Side-chain swaps in a minibinder against translation initiation factor SUI1

The target, translation initiation factor SUI1, had this sequence: MARPNKNMFEMGADFDDGWQSDNKGKEKAAGSKEIKAPEKHQLHFAKEKRRGKVVTIVKPFYLSESELKKLLKQLKSKLGTGGTHKENTLEFQGELQEKLKTALEALGFRFKR

The starting minibinder was: SNEREARRRRQRIYMAIIESLDDMMDAVDDAINAVKEAAGGEPGGERAIRRLKRLKDILADMDFPVWDLKRADAQAQ

Predicted starting complex, target first:
Amino acid sequence: MARPNKNMFEMGADFDDGWQSDNKGKEKAAGSKEIKAPEKHQLHFAKEKRRGKVVTIVKPFYLSESELKKLLKQLKSKLGTGGTHKENTLEFQGELQEKLKTALEALGFRFKR
Amino acid sequence: SNEREARRRRQRIYMAIIESLDDMMDAVDDAINAVKEAAGGEPGGERAIRRLKRLKDILADMDFPVWDLKRADAQAQ
């Protein structure tokens, strides 16, 4: 019995992150287009509680989705903790502001006062 | 020692799970992008994006405790 083939994983979705070179429409979707060198960033932290756990949030990143995912993986490995990204934001479980600031500054990123 | 070998085996399992979760979240991101391209701004497209974002949240919620287990098991040395 054959599997349904509507699953995006079966479409070979892994060879490029959706860089689309030609959007004749109004917006090139958008704001995900503004890319800055790390030193041009003005990051800030936020903290949330979710289900009783602290989540450290850092934003805004002006990186491609591919670059942001790479950064996320690097930081998760360095800090030994879980994390995810949402649009221009990275989120990590735990009270991690000082560790994240140190790691991101070492990579050239700048923070708001 | 058997304990050291068992710990190394568990660490490989934790990493395999983490890598699978990362791959799944990447695939969900790809699906979100595909829906935005095809139907962004339309009610059905926006509903699909919300459901995919919820799936990504579920995967992230699984990622956190696996990292916690991996860290705790490594520190038991």

Every complex described here was modelled, and every binding outcome is a prediction, not a measurement.

In the first round, E19A/A27I/D61E/D63Y was predicted to come out far behind the starting design. The binder's Asp61 had formed a salt bridge with target Arg51, while its Asp63 had paired with target Lys76 and hydrogen-bonded to the Gly83 backbone. The binder's Glu19 and Ala27 had no steady contacts. The variant could not be placed reliably, but removing the charge at 63 was a plausible cause.

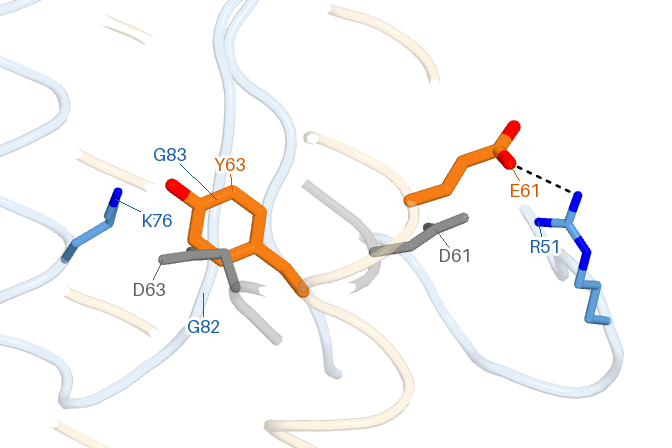
D63Y and D61E near target Arg51, Lys76, Gly82 and Gly83, with old side chains gray, new ones orange and target residues blue. Only one of the repeated predictions is pictured each time, with dashes for its possible hydrogen bonds; the text follows the consensus of the predictions, so the two can differ.

The second round, E46K/D61E, strengthened the predicted interaction and became the running best. The binder's Glu61 kept the salt bridge to target Arg51 and also packed against it, perhaps because its extra methylene gave more reach. Position 46 stayed clear of the target, and binder Phe64 lost its packing on target Gly83. Glu61 was the likelier contributor, although it was not tested alone.

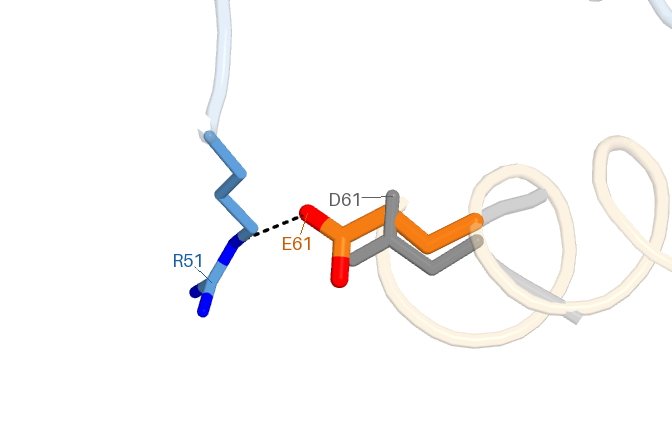
D61E beside target Arg51, with the old binder laid onto the new pose.

D23N/P43E/A60V pushed computed binding upward, and all three swaps were carried forward. Only position 60, in the binder's second helix, touched the target, where valine may have covered Thr84 more fully than alanine had. The pose shifted, giving binder Phe64 a backbone hydrogen bond to target Gln93 and ending the packing of binder Asp29 on target Lys69.

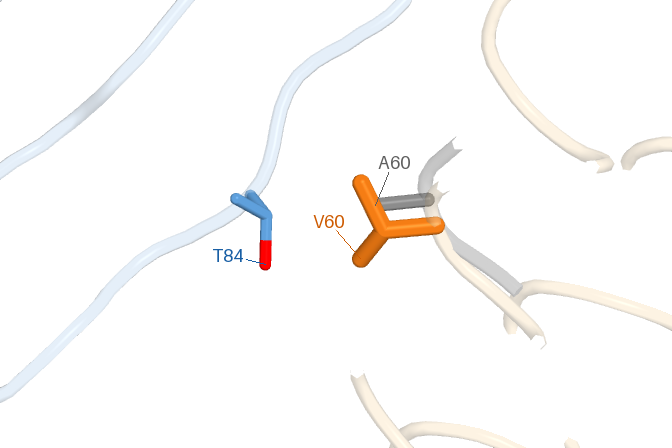
A60V beside target Thr84.

Under D22E/V66L, the modelled interaction was essentially unaffected, and the running best stood. Glutamate at binder position 22 made the same salt bridge to target Lys76 as aspartate, suggesting that either length of acid could serve. Neither residue at 66 made steady contact.

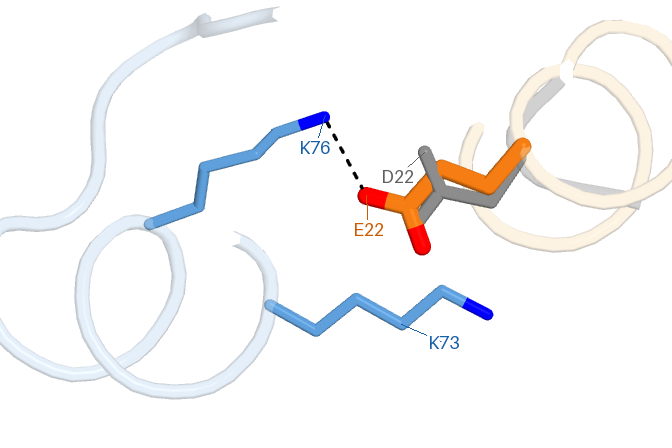
D22E near target Lys73 and Lys76.

K56Y/D63N/W67G/D68S was expected to fall far behind the running best, and yielded no dependable complex. The binder's Trp67 had lain against target Lys76 and the Gly80–Thr81–Gly82 loop, a surface that glycine has no side chain to cover. The round also replaced binder Lys56, which had hydrogen-bonded to target His85, and neutralised the acids that had paired with target Lys76 and Lys53. Any of these losses could have mattered.

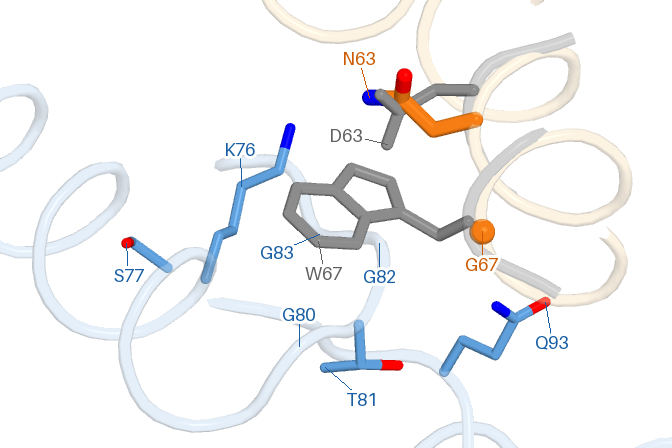
W67G and D63N laid onto the earlier pose, near target Lys76, Ser77, Gly80 to Gly83 and Gln93.

The next round, D29K/K53A/D57N/E61Q, greatly weakened the predicted interaction. In the binder's first helix, Lys29 turned a like-charge approach to target Glu65 into a salt bridge, but gave up the bridge to target Lys69. Neutral Gln61 lost target Arg51, and binder Asn33 lost its hydrogen bond to target Glu65 as the pose moved. Binder positions 53 and 57 had only grazed the target, so the lost pairings with basic residues seemed the likelier cost.

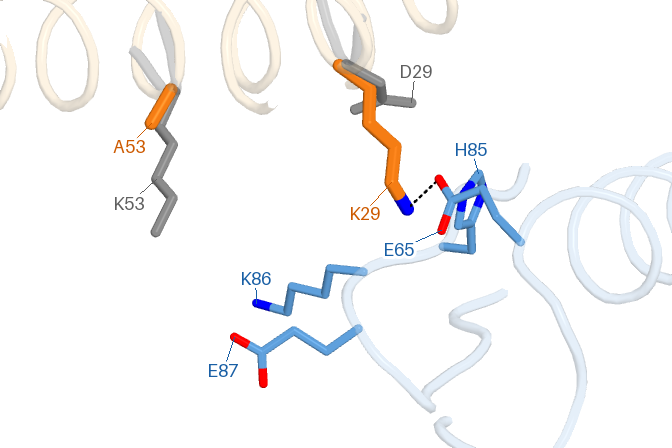
D29K and K53A near target Glu65, His85, Lys86 and Glu87, with the old binder laid onto the new pose.

D63L/W67T/R71T drove computed binding sharply downward and left the pose uncertain. The three original binder residues had gripped one stretch of the target, from Lys76 to Gly83, with Arg71 hydrogen-bonding to the Gly80 backbone. Leucine cannot form a salt bridge, and threonine probably offered too little surface or reach to replace tryptophan or arginine.

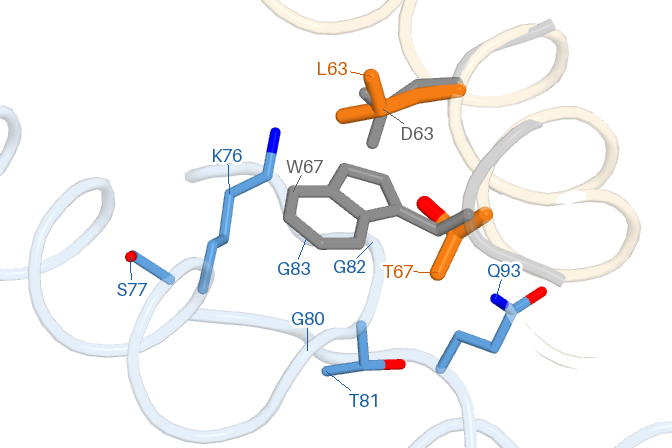
W67T and D63L laid onto the earlier pose, near target Lys76, Ser77, Gly80 to Gly83 and Gln93.

With D22E/D29Q/V60T/F64V, the modelled interaction was strongly disfavoured. The binder's Phe64 had packed on target Gly82, Gly83 and Gln93, whereas the smaller valine missed Gly83 and lacked the backbone bond to Gln93. Binder Thr60 still met target Thr84, and Glu22 still paired with target Lys76. In the shifted pose, however, neither Gln29 nor Asp26 of the binder bridged to target Lys69, and binder Asp63 lost the target's Gly83 backbone.

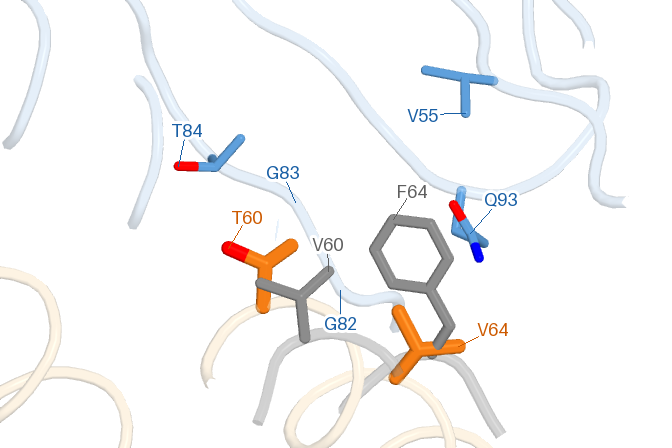
F64V and V60T near target Val55, Gly82, Gly83, Thr84 and Gln93.

D29W/K53D/D57Y/F64T was predicted to land far behind the running best. New contacts did form, with binder Asp53 pairing with target Lys86, Tyr57 bonding to target Glu91, and Thr64 bonding to target Thr81, Gly82 and Gln93. These apparently could not repay the loss of the ring at 64 and the acid at 29. The binder also moved, and its Trp67 came off target Gly82.

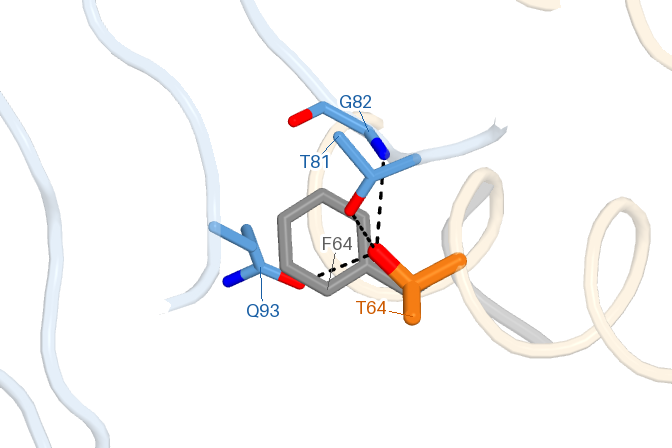
F64T near target Thr81, Gly82 and Gln93, with the old binder laid onto the new pose.

D29W/E61Y/F64L weakened the predicted interaction severely, and no trustworthy pose emerged. It removed the binder's acids facing target Lys69 and Arg51, along with the ring over target Gly82 and Gly83. Bulky aromatics presumably could not stand in for the charges, although the three swaps could not be separated.

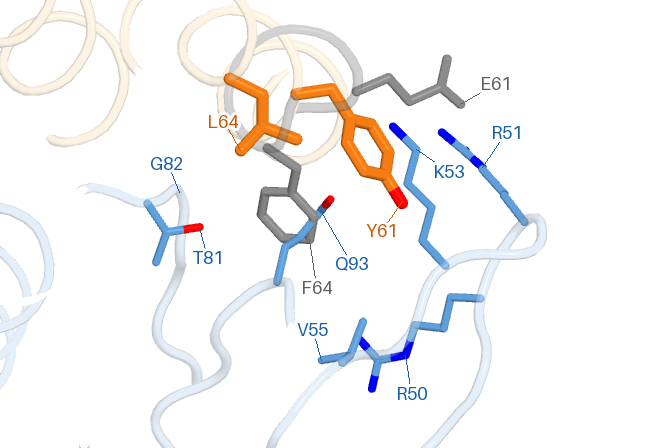
F64L and E61Y near target Arg50, Arg51, Lys53, Val55, Thr81, Gly82 and Gln93.

D26E/D68S sent computed binding steeply downward. The binder's Asp26 had bridged target Lys69 and Lys73, but the longer Glu26 held neither, despite having the same charge. Binder Ser68 lost the salt bridge to target Lys53 and merely brushed Gln93. As the pose shifted, binder Asp29 also let go of target Lys69. Side-chain length at 26, charge at 68, or both may have been responsible.

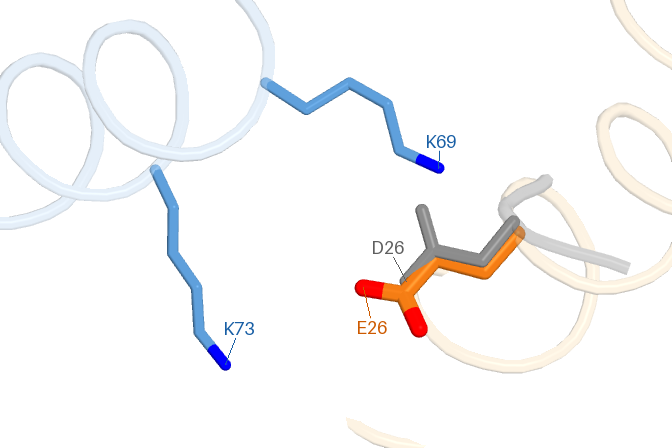
D26E near target Lys69 and Lys73.

Under E19K/E43P/F64K, binding was predicted to be heavily disfavoured. Binder positions 19 and 43 had no steady contacts before or after, which pointed toward position 64. There, lysine still packed on target Gln93 but left Gly82 and Gly83, and it brought a positive charge close to target Lys53. Lost packing and repulsion probably compounded each other in the altered pose.

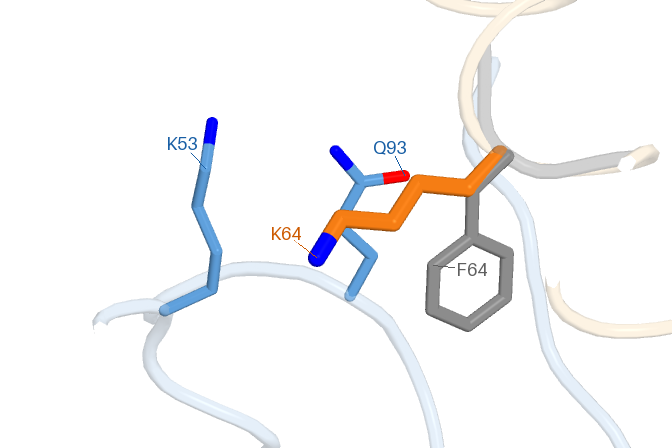
F64K near target Lys53 and Gln93, with the old binder laid onto the new pose.

N33T/K56Y/V60A/D63N came out far behind the running best in the predictions. The binder's Tyr56 kept the hydrogen bond to the target's His85 backbone and added packing, but Thr33 lost target Glu65 and Ala60 scarcely reached target Thr84. Binder Asn63, similar in shape to aspartate but uncharged, held neither Lys76 nor Gly83 of the target. This supported a need for charge at 63, without isolating it.

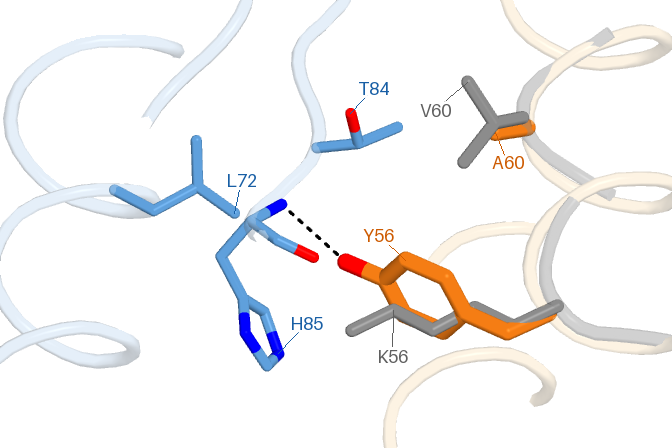
K56Y and V60A near target Leu72, Thr84 and His85, with the old binder laid onto the new pose.

K56Q/V60H/F64L substantially weakened the modelled interaction. The binder's Gln56 lost target His85, and Leu64 retained target Gly82 and Gln93 but not Gly83. Binder His60 packed on target Gly83 and Thr84 and bonded to the Gly83 backbone, while binder Asp63 lost its own bond there. The larger histidine may have displaced a useful contact in making its own.

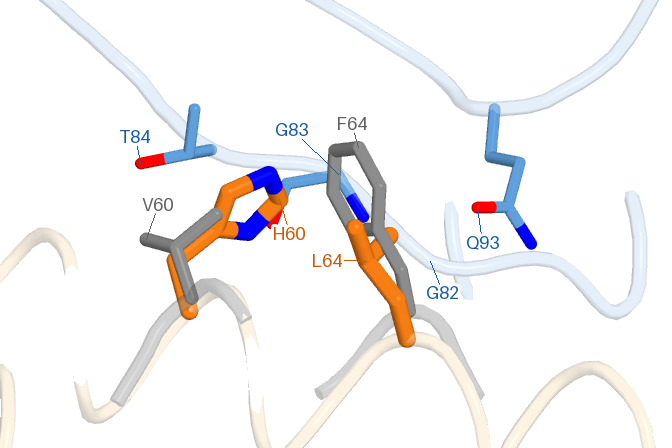
F64L and V60H near target Gly82, Gly83, Thr84 and Gln93, with the old binder laid onto the new pose.

D22G/K56S/E61K/D63T pushed predicted binding far downward, with no well-defined complex. Both binder acids that had paired with target Lys76 were gone, the lysine that had reached target His85 was replaced, and a positive charge stood where Glu61 had met target Arg51. Such changes would be expected to suit this basic surface poorly.

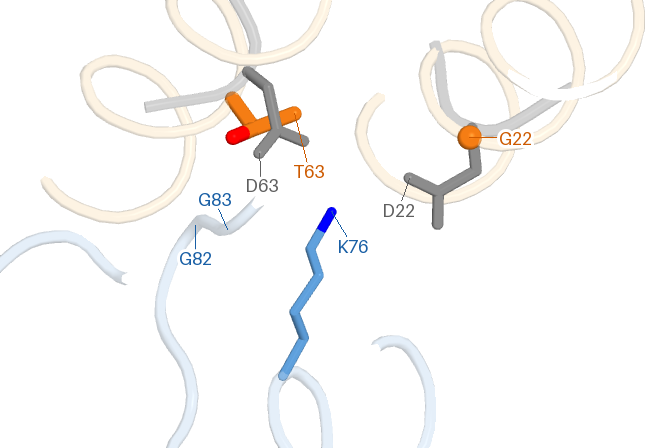
D63T and D22G laid onto the earlier pose, near target Lys76, Gly82 and Gly83.

With M25V/R71T, the computed interaction was strongly disfavoured. The binder's Met25 had only skimmed target Lys76, and valine made no steady contact. Binder Thr71 came only loosely against target Gly80, without arginine's backbone hydrogen bond, and binder Asp63 lost target Gly83 as the pose moved. Arg71 may have secured this end of the interface, though an effect of Val25 on the binder's own packing could not be excluded.

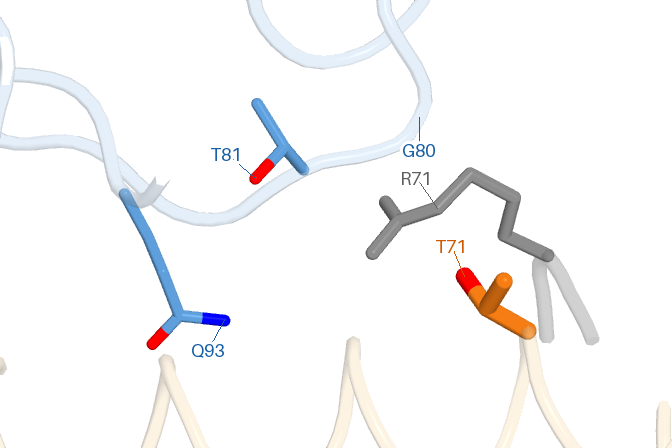
R71T near target Gly80, Thr81 and Gln93.

R9E/D22E/P65A/A72E was predicted to come out ahead, and it became the running best. The contacts did not explain the gain. Binder Glu22 kept the bridge to target Lys76, and the other new residues made no steady contact. Binder Asp26 even lost target Lys73, and binder Lys56 kept only its bond to the target's His85 backbone. Replacing proline may have steadied the second helix, or the added negative charge may have suited the basic target surface.

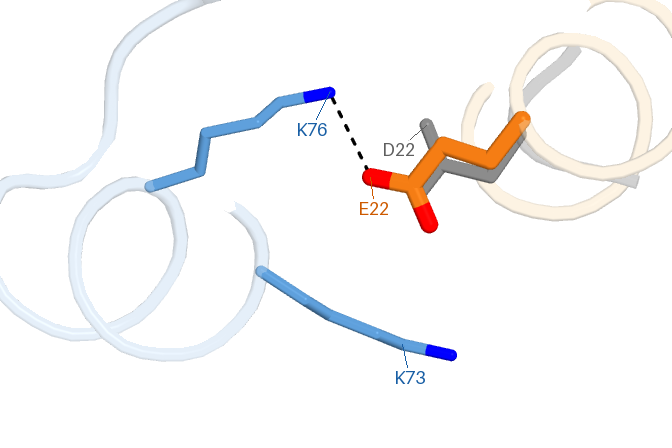
D22E near target Lys73 and Lys76.

D29A/F64Y/W67Y greatly weakened the predicted interaction. Both binder tyrosines packed on the same target residues as the rings they replaced, although Tyr64 lacked the backbone bond to Gln93. Binder Ala29 lost target Lys69 and His85, and neighbouring Asn33 lost target Glu65. The first helix's loosened hold was the most visible explanation, but the tyrosines may also have contributed.

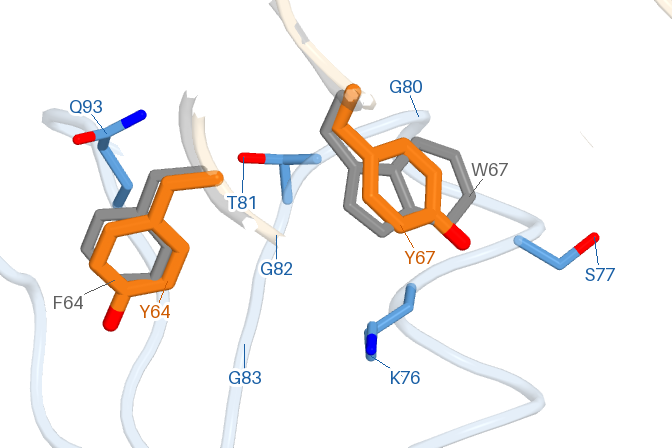
F64Y and W67Y near target Lys76, Ser77, Gly80 to Gly83 and Gln93.

The best design overall carried R9E/D22E/D23N/P43E/E46K/A60V/D61E/P65A/A72E. It had a confidently modelled interface and was predicted to bind far better than the start.

Its sequence was: SNEREARRERQRIYMAIIESLENMMDAVDDAINAVKEAAGGEEGGKRAIRRLKRLKDILVEMDFAVWDLKREDAQAQ

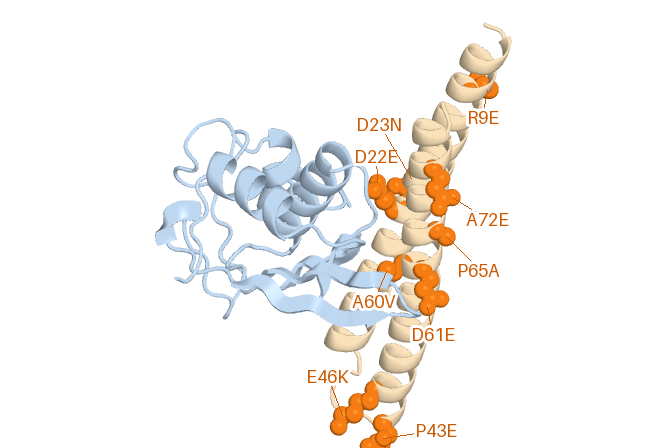
The whole final complex, with the target pale blue, the binder pale orange and side chains that differ from the start as orange spheres.

Taken together, the predictions favoured a binder that met the target's basic residues with acids and covered its glycine-rich stretch with aromatic rings. Because swaps always came in groups, each preference remained an inference. On the binder's first helix, the favoured residues were either acid at 22 for target Lys76, Asp26 and Asp29 for target Lys69, and Asn33 for target Glu65. On the second, they were Glu61 for target Arg51, Asp63 for target Lys76 and the Gly83 backbone, and Asp68 for target Lys53 and Gln93.

The favoured packing came from binder Phe64 and Trp67 over target Gly80 to Gly83, where the glycines leave backbone accessible to flat rings, and from a compact Val60 on target Thr84. Binder Lys56 and Arg71 flanked this patch with long hydrogen-bond donors that reached the target backbone at His85 and Gly80. The predictions argued against neutralising or reversing those acids, lengthening Asp26, shortening Arg71, replacing either ring, or placing a positive charge at 64. New contacts elsewhere did not make up for such losses.